# Reshaping a helical minibinder against DdrOC

DdrOC, an HTH-type transcriptional regulator from Clostridium, poses a problem of mixed chemistry. Its helices carry greasy side chains among charged ones, so a binder must cover the former without stranding the latter away from water or a partner.

Target sequence: MSKKLGLKIKQLRSEYGFKTGNKITQKDLADKLSISRSYLGDIESGRTPASDEIIHKLAKIFEIDESELLNLKYSDADDNISEGNNFMDDDLVIIERARKKMSEKDKEKMMNMLKAAFDEYFDD

Starting binder, 63 residues: SSAFKRRLRSYFMMYLSGAPVNDVISKVRALIRDLENDPDDSPENRKLLSISKQFFDFLMEQR

Predicted structure:
């Protein structure tokens, strides 16, 4: 289920209409994406996750970073896990699961790359 | 640019979230191609390209 991703796409379509002064319907956006209106409806409702190709096109249309949509797509896998023990972000659970599978060498390489890529989050 | 940085970051999270290695490889390869073809030869873009290539090599070892 990609409910958060679908809601974000619907929100972006609505906000784009306000920005441009012209409402953009599901049909209008679907035509820009070269998909059916029905398929876009499934995407916005969260019944079907948008493909990475569609996410790329959406990022260009709405002038946003595709990472905003990709993060929602891959974080939506466990919306129901938001219950009582979701005090920690779902990202932390995913990271811990990935680290458990890595060799100590691979953990070190990954951390070095992450420190470089997320530099403002690492004080040293 | 910051768009390239955000793309790279999302691909790290994609991998760490358990996406198939080959799908992440495809994304990182495209990012490397786009960085190499971008006319902006800034220190930030050079750094992002270096990190992207390191990540690509790491992913190839995971296949």

All structures and binding outcomes here are computer predictions, not measurements. Each candidate is compared with the parent sequence, the best design so far.

## R9H and I51V

Do these replacements make the association less stable?

Result: No, predicted stability rises. In binder helix 1, H9 trades arginine's salt bridges with target D119 and E120 for a hydrogen bond to D91. In helix 3, V51 adds contact with target M113 as the binder shifts. Either could be responsible, and both are carried forward.

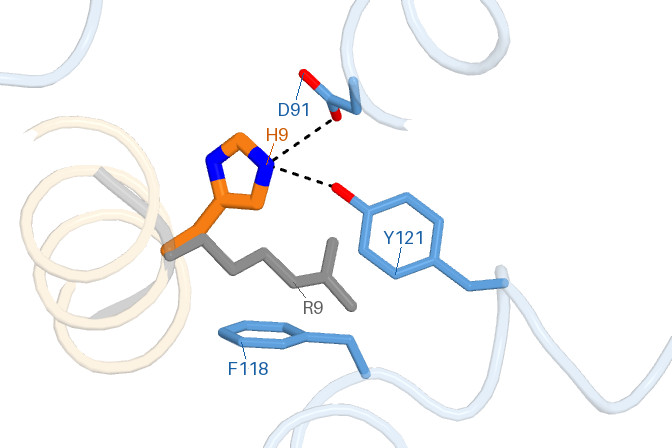
R9H near target D91, F118 and Y121, with the old binder overlaid on the new pose (old side chain gray, new orange, target residues blue). Throughout, dashed lines are the polar contacts of just the one model drawn; the text follows the consensus of the predictions, so the two can differ.

## R33K

Does R33K leave binding intact?

Result: Yes, predicted binding is essentially untouched. Neither side chain at this helix 2 position steadily engages the target, and the parent sequence stays.

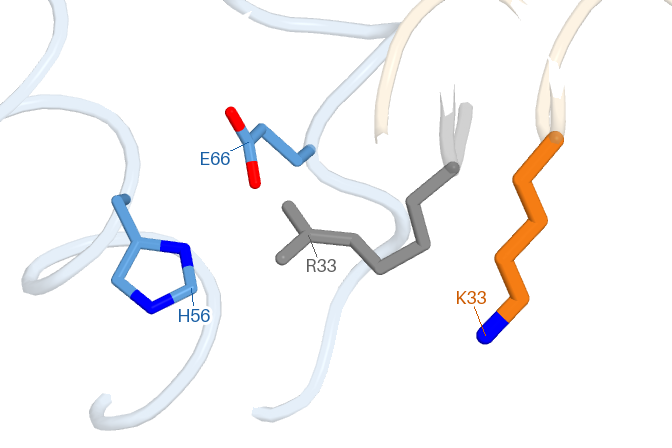
R33K with target H56 and E66.

## K27Y and R33K

With these replacements, would the complex be more or less stable?

Result: About equally stable, as modelled. Y27, in helix 2, gives up lysine's salt bridge with target D52, suggesting that the bridge is dispensable. The binder shifts, but neither new residue finds a lasting partner, and neither is kept.

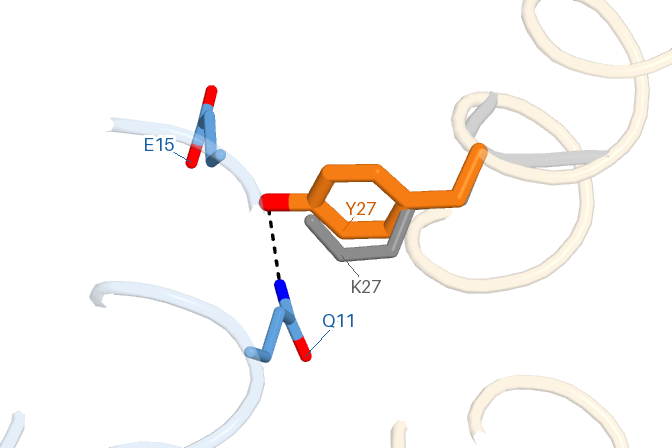
K27Y with target Q11 and E15, the old binder overlaid on the new pose.

## K27N

Does K27N destabilize the association?

Result: No, it is predicted to become more stable. N27 also loses the bridge, but the binder resettles: its S17 and A19 meet target Y39, and its D23 hydrogen-bonds to target S51. Since tyrosine brought no gain, this repositioning is a likelier cause than charge removal alone. K27N joins the parent sequence.

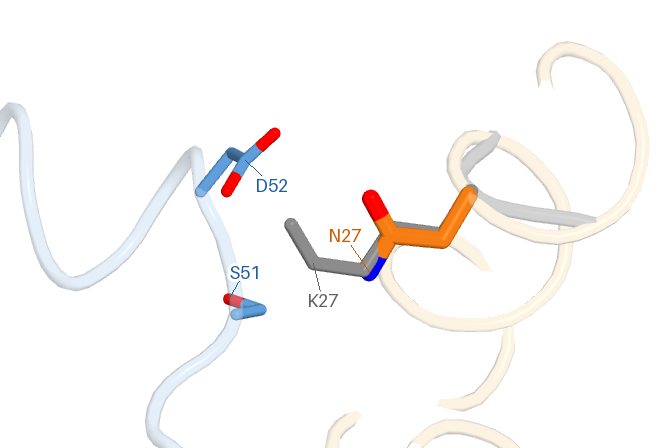
K27N near target S51 and D52, the old binder overlaid on the new pose.

## Y11F and F12A

Does binding survive these helix 1 replacements?

Result: No, predicted binding is severely impaired, and no reliable arrangement emerges. Binder Y11 has no steady partner, whereas F12 lies against target M110, M113, L114 and F118. Alanine probably leaves that patch uncovered, although the two replacements are not separated.

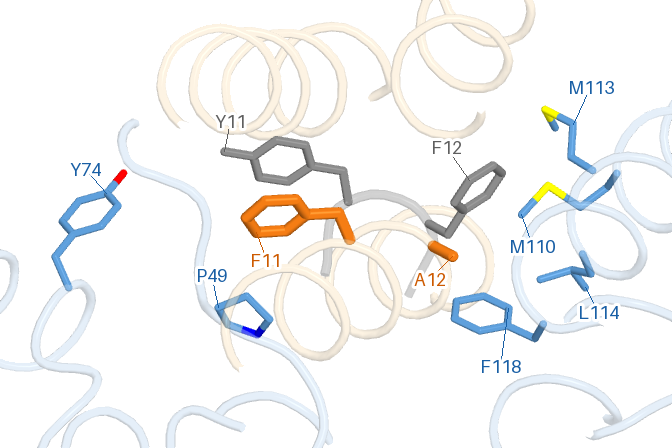
F12A and Y11F with target P49, Y74, M110, M113, L114 and F118.

## H9R and F12L

If these went into the binder, would stability rise or fall?

Result: Computed stability stays about level. L12 keeps only target M110 and L114, while R9 regains salt bridges with target D119 and E120. Gains may offset losses, and the parent sequence is unchanged.

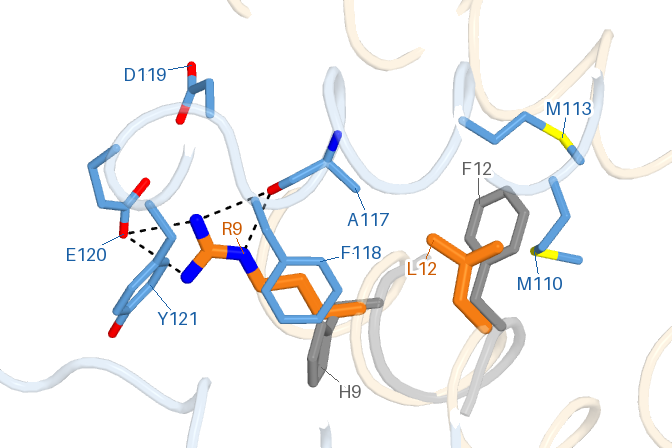
H9R and F12L with target M110, M113, F118, D119 and E120.

## V51R and F58Y

Do these helix 3 replacements make the association less stable?

Result: Yes, far less stable in the prediction, which settles on no trustworthy placement. Arginine brings bulk and charge to where valine meets target M113, A116 and A117. Tyrosine adds a hydroxyl to a ring lying against target M110 and M113. Burying either polar group could be costly.

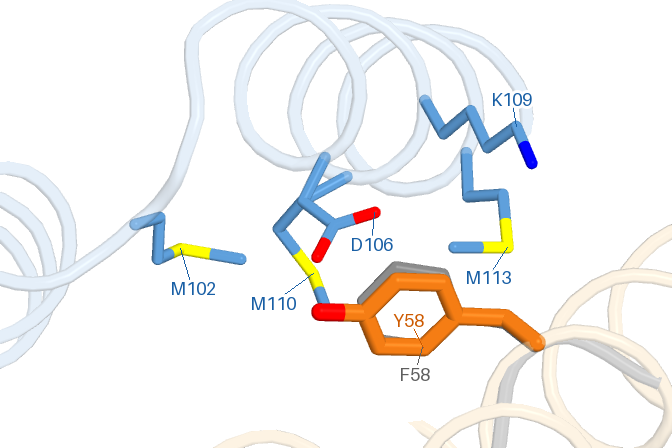
F58Y overlaid on the earlier pose, near target D106, K109, M110 and M113.

## H9R and V51I

Does restoring these starting residues leave binding intact?

Result: No, it impairs predicted binding. R9 recovers its salt bridges but gives up target D91, and I51 loses target M113. The comparison again favors H9 with V51, showing that added salt bridges need not improve a design.

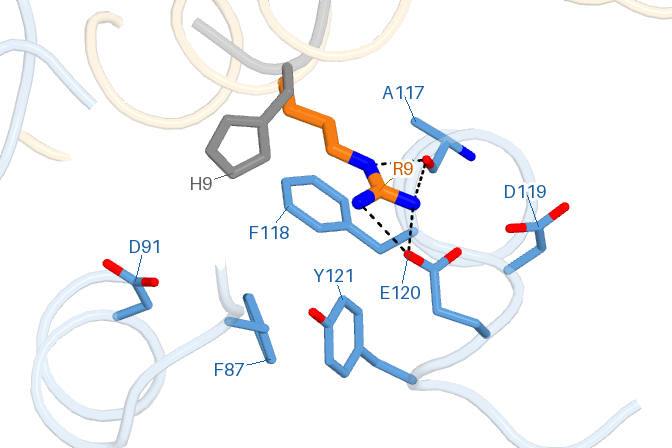
H9R with target D91, F118, D119 and E120.

## S10I and N27V

Would these nonpolar replacements make the complex more or less stable?

Result: Less stable, by prediction. V27 reaches target L70, but I10, in helix 1, leaves target P49 and only grazes N71 and Y74. The binder moves, and its S17 loses target Y39 and T48, which may outweigh the new contact.

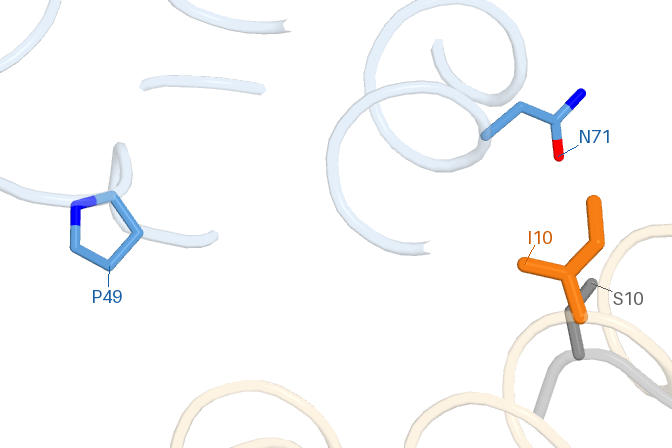
S10I with target P49 and N71.

## F12H

Does F12H make the association less stable?

Result: Yes, modelled stability falls. H12 retains target L114 and F118 but loses M110 and M113. This lone replacement suggests that a polar ring suits the methionine-rich patch poorly.

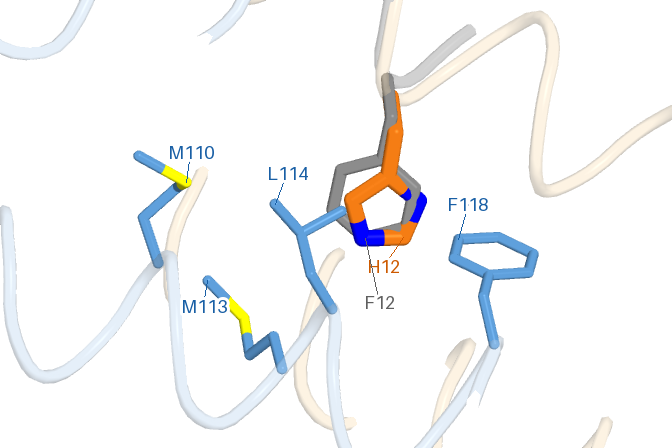
F12H against target M110, M113, L114 and F118.

## L16F and E61R

Is binding preserved with this pair?

Result: No, it is expected to weaken. F16, in helix 1, adds contact with target I95 and L114. In helix 3, R61 turns a salt bridge with target K109 into a meeting of positive charges. Repulsion is plausible, though crowding by the ring cannot be excluded.

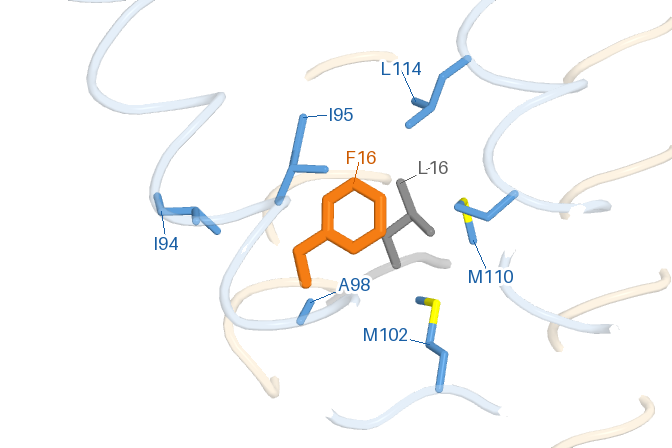
L16F with target I95, A98, M110 and L114.

## F12M and N27E

If these entered the binder, would the complex be more or less stable?

Result: Far more stable, as computed. Flexible, nonpolar M12 rests against target M113 and L114, while binder F55 gains target M110. E27 forms a salt bridge with target K73 and a hydrogen bond to the backbone of D52, despite that residue's like charge. Either replacement may drive the gain, and both enter the parent sequence.

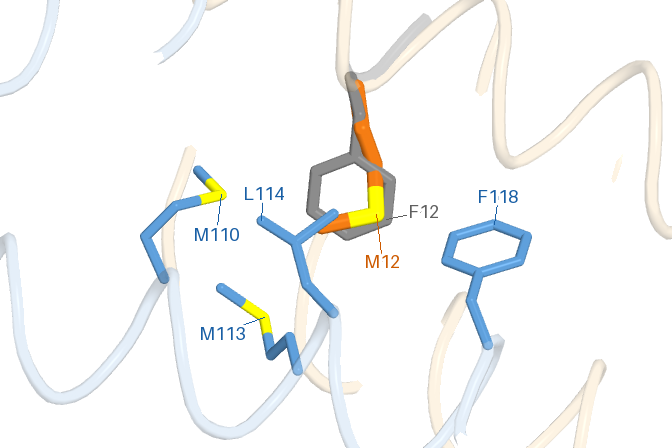
F12M with target M110, M113, L114 and F118.

## H9W and L16M

Do these replacements destabilize the association?

Result: Yes, predicted stability drops. W9 keeps the hydrogen bond to target D91 and spreads onto F87, L114 and Y121. M16 exchanges target M102 for I95, and binder F55 loses target M110. The contacts do not clearly explain the decline.

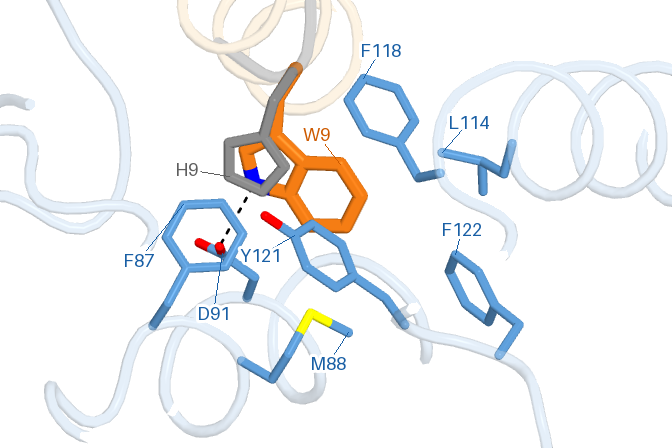
H9W with target F87, D91, L114, F118 and Y121.

## M14F and F58M

Does this pair leave binding intact?

Result: No, modelled binding suffers greatly. In helix 1, M14 touches target Y39, P49 and S51, whereas F14 meets target Y74 instead as the binder shifts. M58 keeps target M110 and M113 but loses D106 and K109. Disruption at either site could matter.

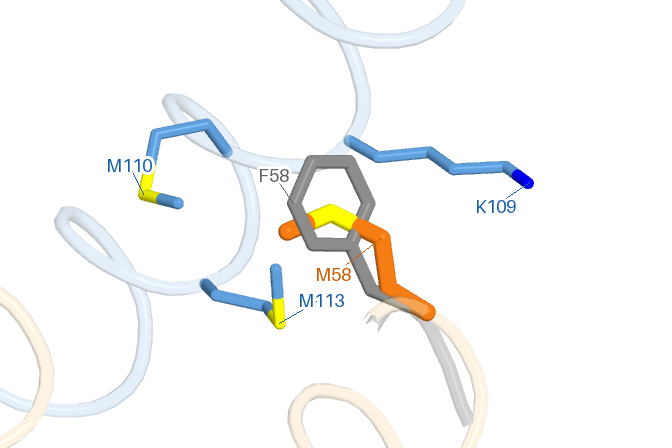
F58M near target K109, M110 and M113, the old binder overlaid on the new pose.

## S10P and V51I

Would the complex gain or lose stability with these replacements?

Result: It is predicted to be far less stable. P10 still touches target P49, but proline lacks a backbone amide hydrogen and may distort helix 1, where binder K5 and L8 lose contacts. I51 again misses target M113.

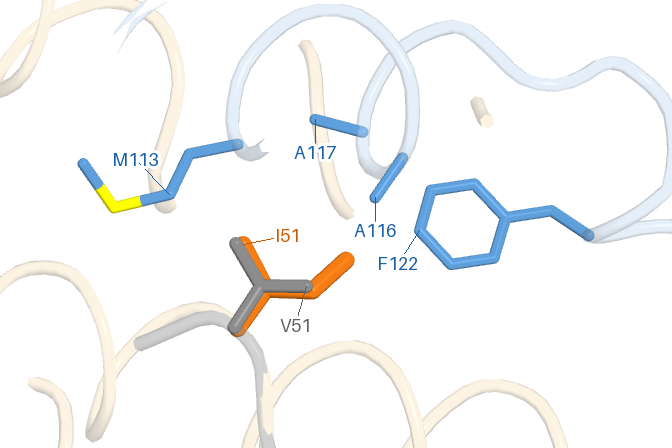
V51I with target M113, A116, A117 and F122.

## M13T and K47Y

Do these replacements make the association less stable?

Result: Yes, computed stability declines. T13, in helix 1, hydrogen-bonds to target T48 but abandons methionine's packing against D91, I94 and I95. Y47, in helix 3, hydrogen-bonds to the backbone of target A116. The new bonds apparently fail to repay the lost contacts.

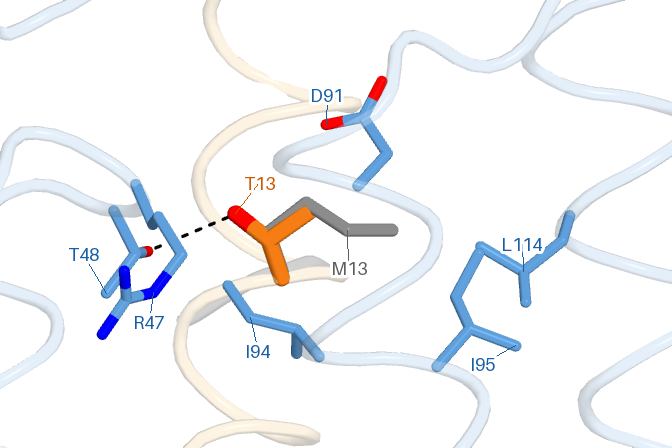
M13T with target T48, D91, I94 and I95.

## What this target wants

The best design carries R9H, F12M, K27E and I51V, and its predicted binding is far better than that of the starting binder.

Final sequence: SSAFKRRLHSYMMMYLSGAPVNDVISEVRALIRDLENDPDDSPENRKLLSVSKQFFDFLMEQR

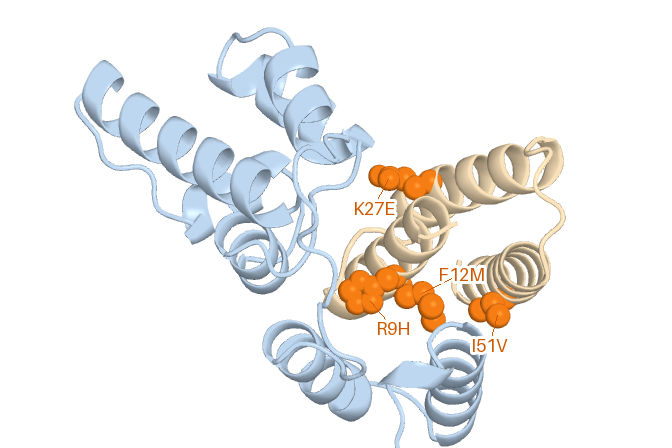
The final complex, with the target pale blue, the binder pale orange and side chains that differ from the start as orange spheres.

The predictions favor a nonpolar core on binder helices 1 and 3. M12, L16, V51, F55 and F58 cover the target surface around M110 and M113, while binder M13 reaches target I94 and I95, and binder M14 meets target Y39 and P49. Around this core they favor matched polar partners: binder H9 with target D91, E27 with target K73, and E61 with target K109.

They disfavor histidine at binder position 12. With less certainty, because the replacements come in pairs, they also argue against short side chains at 12 and 13, extra bulk at 14, 16 and 51, replacing the phenylalanine at 58, proline or isoleucine at 10, and positive charge facing target K109.